Side-chain swaps in a nanobody against a glutamine amidotransferase domain

An N-terminal methionine marked one end of the site examined on a glutamine amidotransferase domain-containing protein from Candidatus Rokubacteria. The site also took in neighbouring strands, loops and helices. All structures and binding outcomes were computed, not measured.

Target: MEVARVGIVGDFDAGYEIHHTSDRALAQLGLRPQWVASSEVSAQRPEERLAGYAGLLIAPASRPYRSIAGVHAAIRFARERGVPLVGT

Starting nanobody: QVQLQESGGGLVQPGGSLRLSCAASGSTISNYRLGWYRQPPGKQREWVATINTKGEPLYADSVKGRFAISRDNAKNTVYLQMNDLKPEDTAVYYCNAIILFFESWGQGTQVTVSS

Co-folded model of the target and the binder:
Amino acid sequence: MEVARVGIVGDFDAGYEIHHTSDRALAQLGLRPQWVASSEVSAQRPEERLAGYAGLLIAPASRPYRSIAGVHAAIRFARERGVPLVGT
Amino acid sequence: QVQLQESGGGLVQPGGSLRLSCAASGSTISNYRLGWYRQPPGKQREWVATINTKGEPLYADSVKGRFAISRDNAKNTVYLQMNDLKPEDTAVYYCNAIILFFESWGQGTQVTVSS
Repeated sequence: MEVARVGIVGDFDAGYEIHHTSDRALAQLGLRPQWVASSEVSAQRPEERLAGYAGLLIAPASRPYRSIAGVHAAIRFARERGVPLVGT
Repeated sequence: QVQLQESGGGLVQPGGSLRLSCAASGSTISNYRLGWYRQPPGKQREWVATINTKGEPLYADSVKGRFAISRDNAKNTVYLQMNDLKPEDTAVYYCNAIILFFESWGQGTQVTVSS
């Protein structure tokens, strides 16, 4: 029995406080945060990277996302597959 | 909390078929997203297939068209039908169940595809 994984879709920036707060908030809820860079999400096949997460959080950007198409695909994947999604 | 046990693995020739079963206990699976993962020898565990609570499947490209995931909520069981097996399908196959806050893994079943 393991704590569920939640994918934080976004481009982690160690100097951006909101990214640290997102990590800590999920951990305090008893969840296991894992960062997924926007460029790691295939616009055509987001399930290959995202299928195993119990939920997704779209991290706010401190600068333009490496792949806005990846972020849009993650949002679409969550909506279409019934995966809980937080953020936008 | 749900506990998972896989079965149905074995030795099979290339081109053959196997059906894996994953029996759940401790809770019903109806609200869980279910999946199959595999770990080939010397490699990291990789995603194979997922089926959501509405029964809609998704597959990794490497197995699409050859494998079929299904769920039977009445029997508290998830299946992986594997057809047209290839040597690269050799792996330990793991069943997985996900609900918000918790995930569970089975212990795995060995599938070996060899001449």

Numbering runs sequentially along each chain and follows no antibody scheme. Every swap was in the binder, and each design was built on and compared with the reference, the best design up to that point.

1. The swap of tyrosine 32 to phenylalanine was predicted to lower affinity. Tyr32, in CDR1, had no steady target contact, yet removing its hydroxyl left the binder without a reliable placement. The contacts did not explain this.

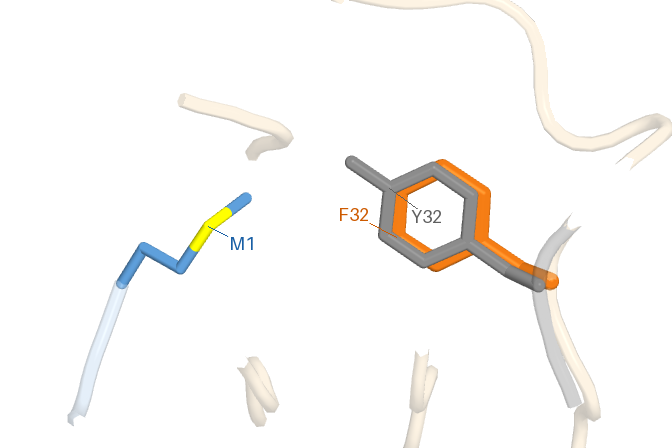
Tyrosine 32 to phenylalanine near target Met1, with the old side chain gray, the new one orange and target residues blue. Each close-up shows one of several predicted models, with close polar atoms joined by dashes; the text counts only contacts that most of the models share.

2. Changing glutamate 103 to threonine gave a predicted loss of binding. This CDR3 glutamate had paired its backbone with target Glu2, despite their like charges, and formed salt bridges with target Arg5 and Arg32. Short, neutral threonine cannot form such bridges, which may explain why no dependable complex emerged.

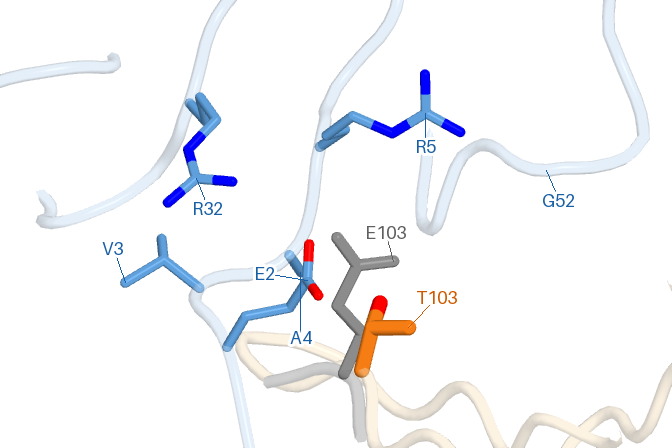
Glutamate 103 to threonine, with target Glu2, Arg5 and Arg32.

3. The design carrying tyrosine 59 to histidine and isoleucine 98 to leucine compared unfavorably with the reference in the computation. Tyr59 in CDR2 had made a backbone hydrogen bond to target Arg45, while Ile98 in CDR3 had rested against target Gly52 and Ala54. Docking became uncertain, and neither swap could be singled out.

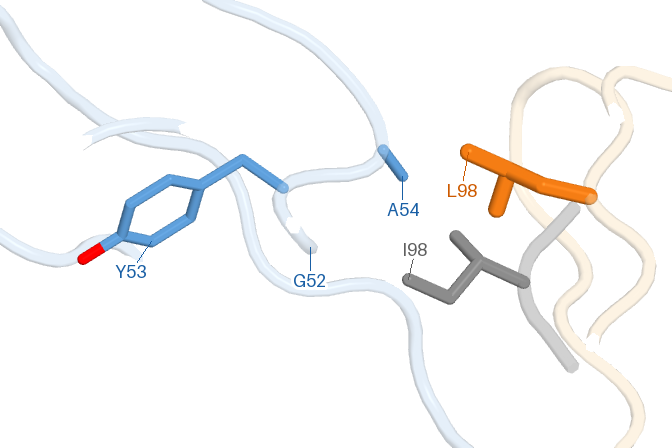
Isoleucine 98 to leucine, with target Gly52, Tyr53 and Ala54.

4. Tyrosine 59 to phenylalanine with isoleucine 98 to valine seemed to hurt predicted binding. These conservative swaps removed only a hydroxyl and a methyl group, but no credible pose remained. Valine may have fallen short of target Gly52 and Ala54, although its effect was not isolated.

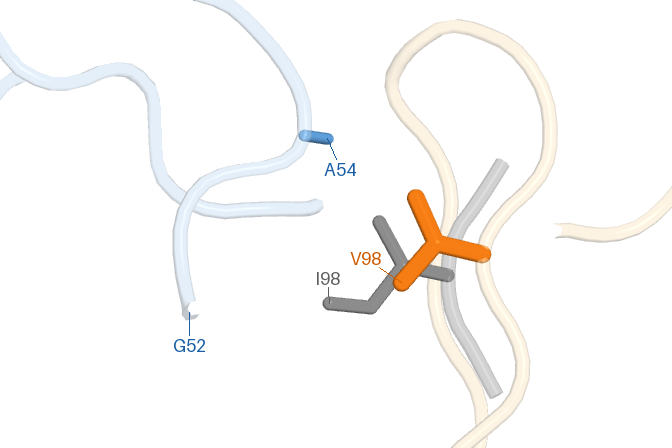
Isoleucine 98 to valine, with target Gly52 and Ala54.

5. With isoleucine 98 to tyrosine and phenylalanine 101 to leucine, modelled engagement faded. Phe101 in CDR3 had paired its backbone with target Ala4 and leaned on target Leu31. Crowding at 98 or loss of the ring at 101 could account for the unsettled complex.

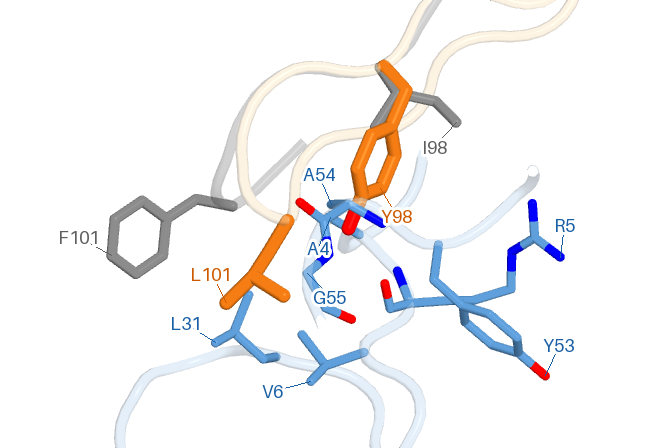
Phenylalanine 101 to leucine and isoleucine 98 to tyrosine, overlaid on the earlier pose, with target Ala4, Leu31 and Ala54.

6. With glutamate 56 to isoleucine in place, the binder was predicted to underperform the reference. Glu56 in CDR2 had made a backbone hydrogen bond to target Arg81, and the variant could not be placed reliably. Isoleucine retains that backbone, so the lost charge or altered local shape may have mattered.

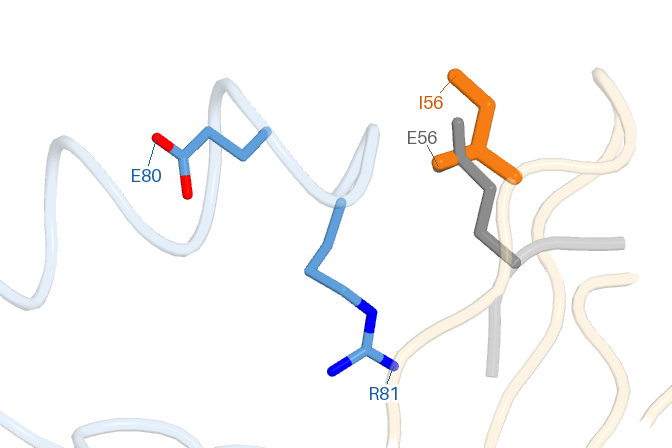
Glutamate 56 to isoleucine, with target Glu80 and Arg81.

7. Glutamate 56 to aspartate with phenylalanine 101 to proline was classed as lowering predicted affinity, and gave no trustworthy pose. Aspartate kept the charge near target Arg81 but shortened its reach. Proline lacks an amide hydrogen and could have disrupted backbone pairing with target Ala4; either swap might have been responsible.

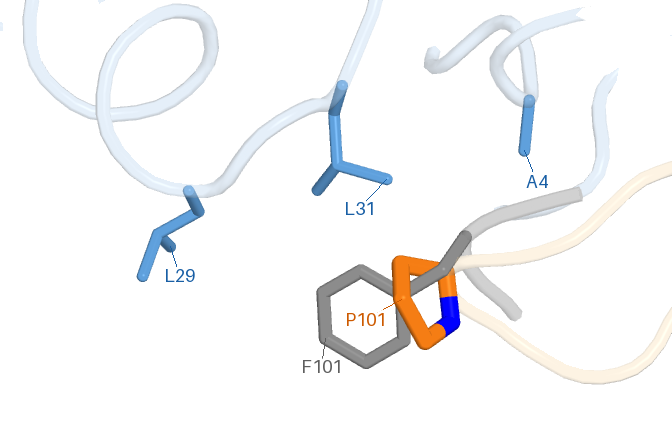
Phenylalanine 101 to proline, with target Ala4, Leu29 and Leu31.

8. Taking on arginine 33 to glycine and proline 57 to tryptophan brought a computed loss of binding. Arg33 in CDR1 had hydrogen-bonded to the backbone of target Tyr53, and Pro57 in CDR2 had only grazed target Arg81. Removing that donor side chain or adding a bulky ring may have left the docking unresolved.

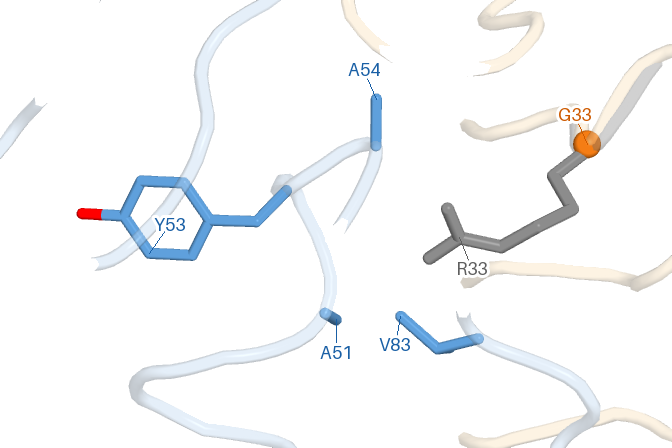
Arginine 33 to glycine, overlaid on the earlier pose, with target Tyr53, Ala54 and Val83.

9. Computationally, the design with asparagine 52 to arginine and serine 104 to histidine bound less favorably than the reference. Asn52 in CDR2 had brushed target Arg81, and Ser104 in CDR3 had brushed target Met1. Repulsion between arginines was one possible cause, but no firm pose was available to support it.

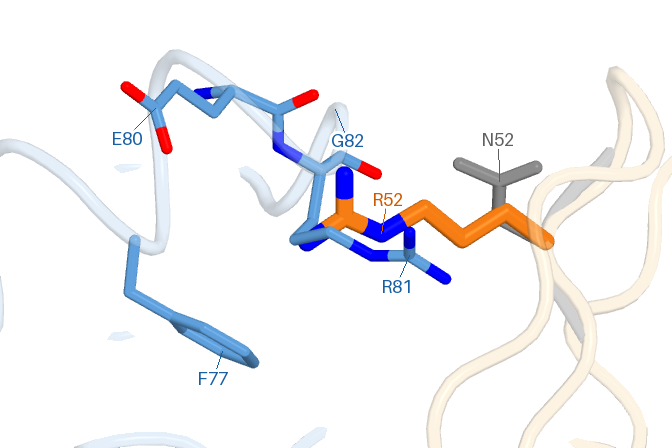
Asparagine 52 to arginine, overlaid on the earlier pose, with target Phe77, Glu80 and Arg81.

10. Arginine 33 to tyrosine appeared to impair modelled binding, leaving the binder's position uncertain. Made alone, this swap showed that the predictions were sensitive to Arg33. A rigid phenol probably could not reach the backbone of target Tyr53 as the flexible arginine had.

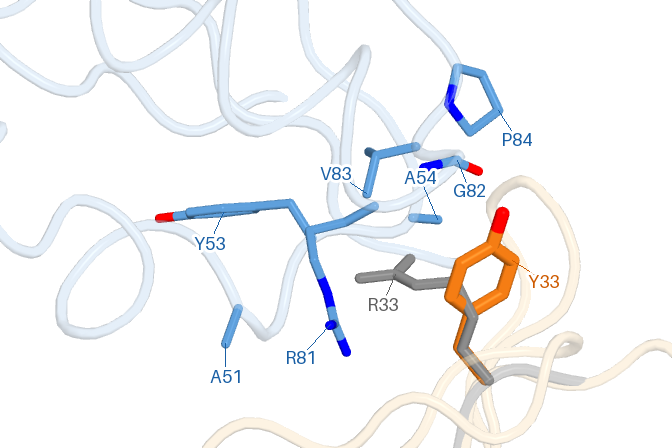
Arginine 33 to tyrosine, overlaid on the earlier pose, with target Tyr53, Ala54 and Arg81.

11. After glutamate 56 to tryptophan and isoleucine 99 to methionine, engagement was expected to weaken. Ile99 in CDR3 had made only glancing contact with target Ala4 and Ala54. No convincing complex formed, as with the earlier replacements of Glu56 beside target Arg81, though the methionine may also have contributed.

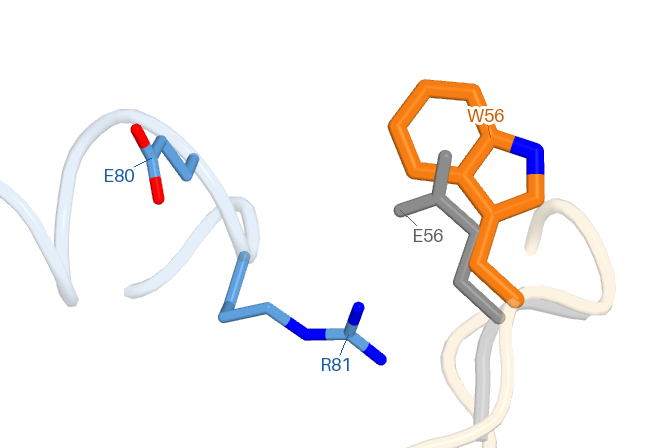
Glutamate 56 to tryptophan, with target Glu80 and Arg81.

12. With leucine 100 to glycine, the binder was predicted to outperform the reference by a wide margin. Leu100 in CDR3 had no steady target contact, and glycine merely skimmed target Ala54. Elsewhere, Phe101 gained contact with target Val6 and framework Asp61 gained a backbone hydrogen bond to target Glu48, while Ile98 lost target Gly52. Glycine's small size and backbone freedom probably let the loop settle better. This design became the reference.

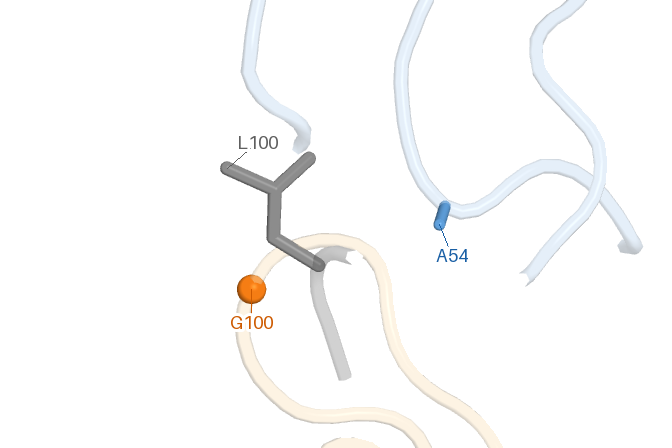
Leucine 100 to glycine, with target Ala54.

13. Tyrosine 32 to methionine with isoleucine 98 to tryptophan was predicted to lower affinity sharply, and the pose was no longer reliable. In the reference, Tyr32 lightly touched target Met1 and Ile98 sat against target Ala54. Tryptophan may have been too large there, but the swaps were not separated.

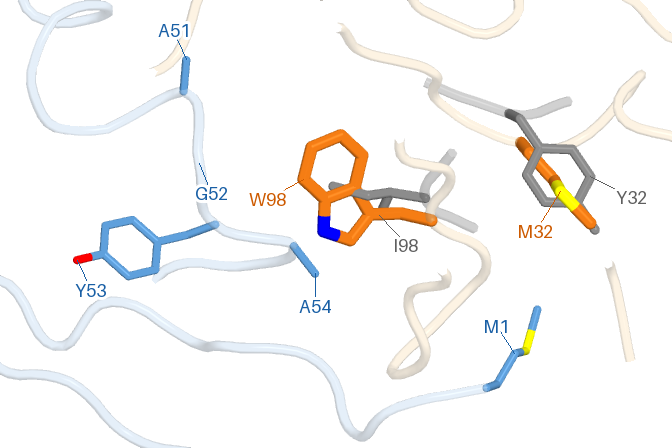
Isoleucine 98 to tryptophan and tyrosine 32 to methionine, with target Met1, Gly52 and Ala54.

14. Changing asparagine 52 to glutamine resulted in a modelled loss of binding. Asn52 now lay snugly against target Arg81, whereas glutamine made only marginal contact. The amide was conserved, suggesting that the extra methylene spoiled the fit.

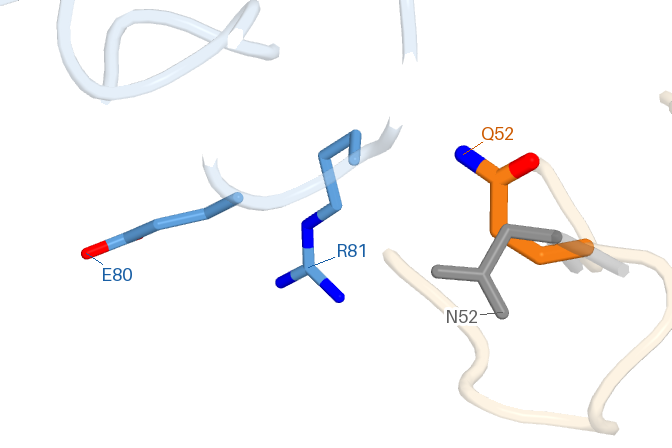
Asparagine 52 to glutamine, with target Glu80 and Arg81.

15. Computationally, the design carrying phenylalanine 102 to leucine bound comparably to the reference. Both CDR3 side chains covered target Met1 and Val3, so hydrophobic bulk seemed sufficient without a ring. Arg33 lost its hydrogen bond to target Tyr53, at no clear net cost. The swap was not retained.

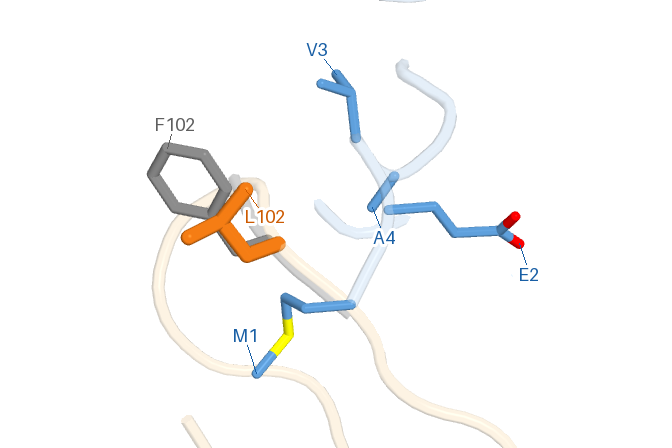
Phenylalanine 102 to leucine, with target Met1 and Val3.

16. Glycine 55 to serine with glutamate 103 to glutamine seemed to help predicted binding. Neither residue at CDR2 position 55 contacted the target steadily. Gln103 gave up the salt bridges to target Arg5 and Arg32 but kept the backbone pairing, and replaced like-charge proximity to target Glu2 with a hydrogen bond and close contact. That exchange was a plausible cause, although the serine was not tested alone. Both swaps entered the reference.

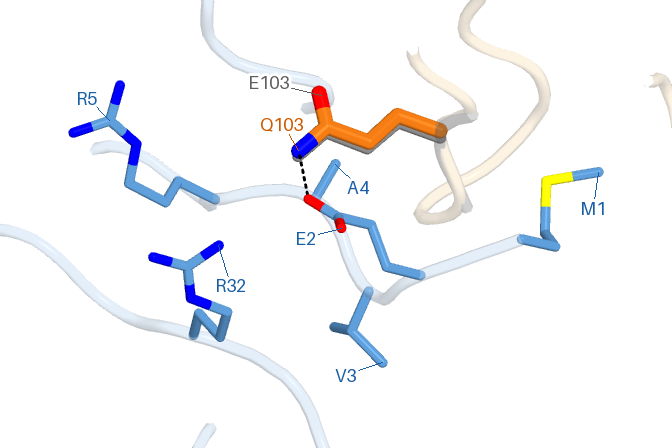
Glutamate 103 to glutamine, with target Glu2, Arg5 and Arg32.

17. With glutamine 103 to threonine, computed engagement declined. Threonine kept the backbone pairing and the contacts with target Glu2 and Ala4 but lost the side-chain hydrogen bond to Glu2, probably because it was too short.

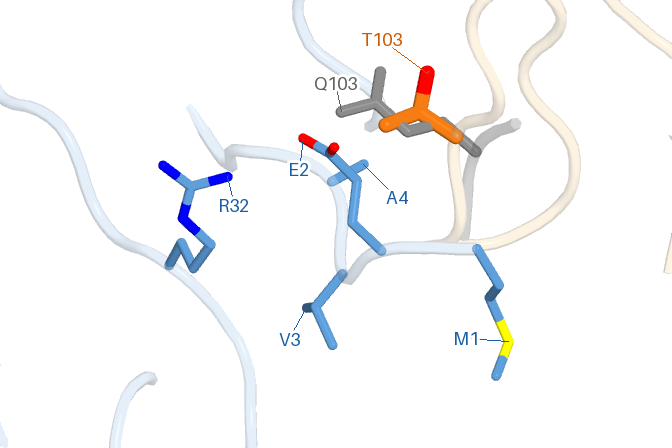
Glutamine 103 to threonine, with target Glu2 and Ala4.

18. With glutamine 103 to lysine in place, the binder fell below the reference in predicted binding. Despite its complementary charge, lysine formed no salt bridge with target Glu2 and kept only the backbone pairing there, reaching instead to the backbone of target Gly52. Nearby target arginines may also have disfavored a positive charge.

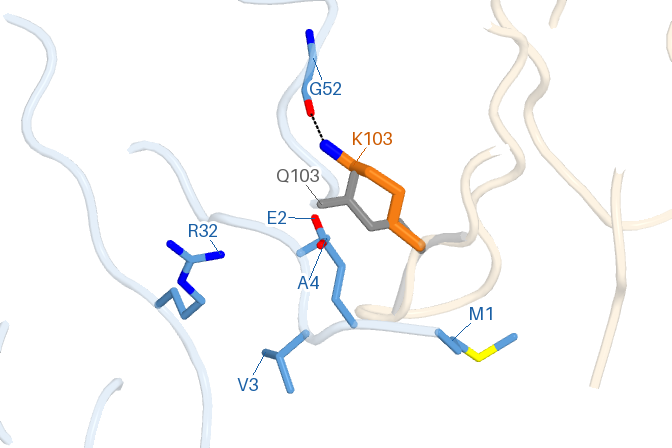
Glutamine 103 to lysine, with target Glu2, Arg32 and Gly52.

19. Leucine 58 to methionine with glutamine 103 to leucine was predicted to reduce affinity greatly. Met58 in CDR2 added target Phe77 to the existing contacts with target Glu47 and Arg81, but Asn52 lost its close contact with Arg81. Leu103 kept the backbone pairing but lacked a side-chain donor for target Glu2. Either swap could have contributed.

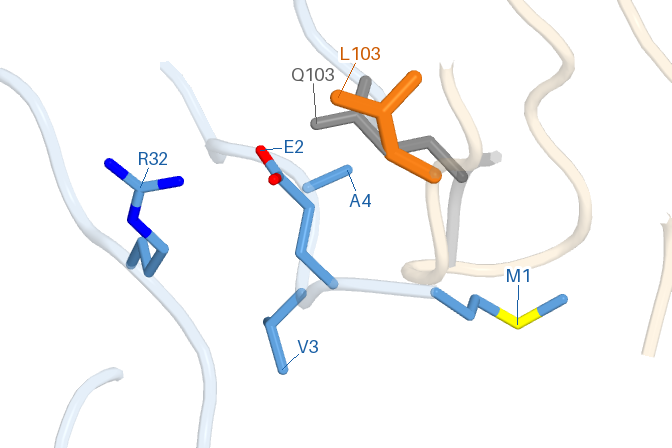
Glutamine 103 to leucine, with target Glu2 and Ala4.

Design 16 was the best overall, carrying leucine 100 to glycine, glycine 55 to serine and glutamate 103 to glutamine. Its predicted binding was far better than that of the start, and its modelled interface was moderately confident.

Final nanobody: QVQLQESGGGLVQPGGSLRLSCAASGSTISNYRLGWYRQPPGKQREWVATINTKSEPLYADSVKGRFAISRDNAKNTVYLQMNDLKPEDTAVYYCNAIIGFFQSWGQGTQVTVSS

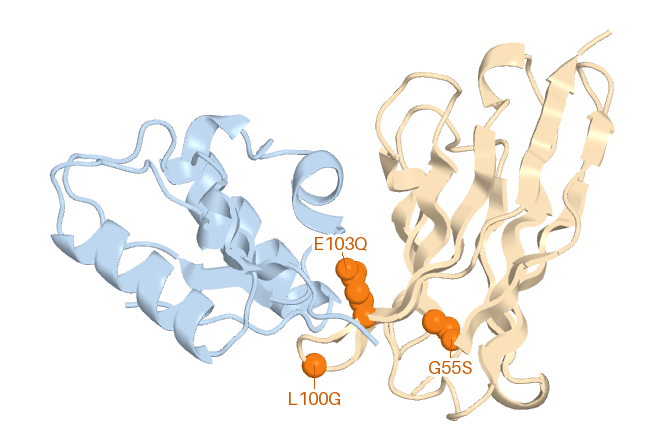
The final complex, with the target pale blue, the binder pale orange and side chains that differ from the start as orange spheres.

The predictions favored a CDR3 that paired with the target's N-terminal stretch, through the backbones of Phe101 with target Ala4 and Gln103 with target Glu2. Glycine was preferred to leucine at 100, and Phe101 lay among target Val6, Leu31, Ala54 and Pro84. Position 102 accepted either phenylalanine or leucine over target Met1 and Val3. At 103, they favored a neutral amide long enough to hydrogen-bond to target Glu2.

Outside CDR3, they favored keeping Arg33 against the backbone of target Tyr53 and Ala54, Tyr32 by target Met1, and a short Asn52 and Glu56 beside target Arg81. Leu58 and framework Trp47 covered the helix around target Glu47, and Asp61 formed a salt bridge with target Arg45, though none was tested alone. The predictions argued against threonine or lysine at 103, a longer amide at 52, tyrosine at 33 and isoleucine at 56. Replacing Ile98 or Phe101 also fared poorly, but only alongside other swaps, so those cautions were less certain.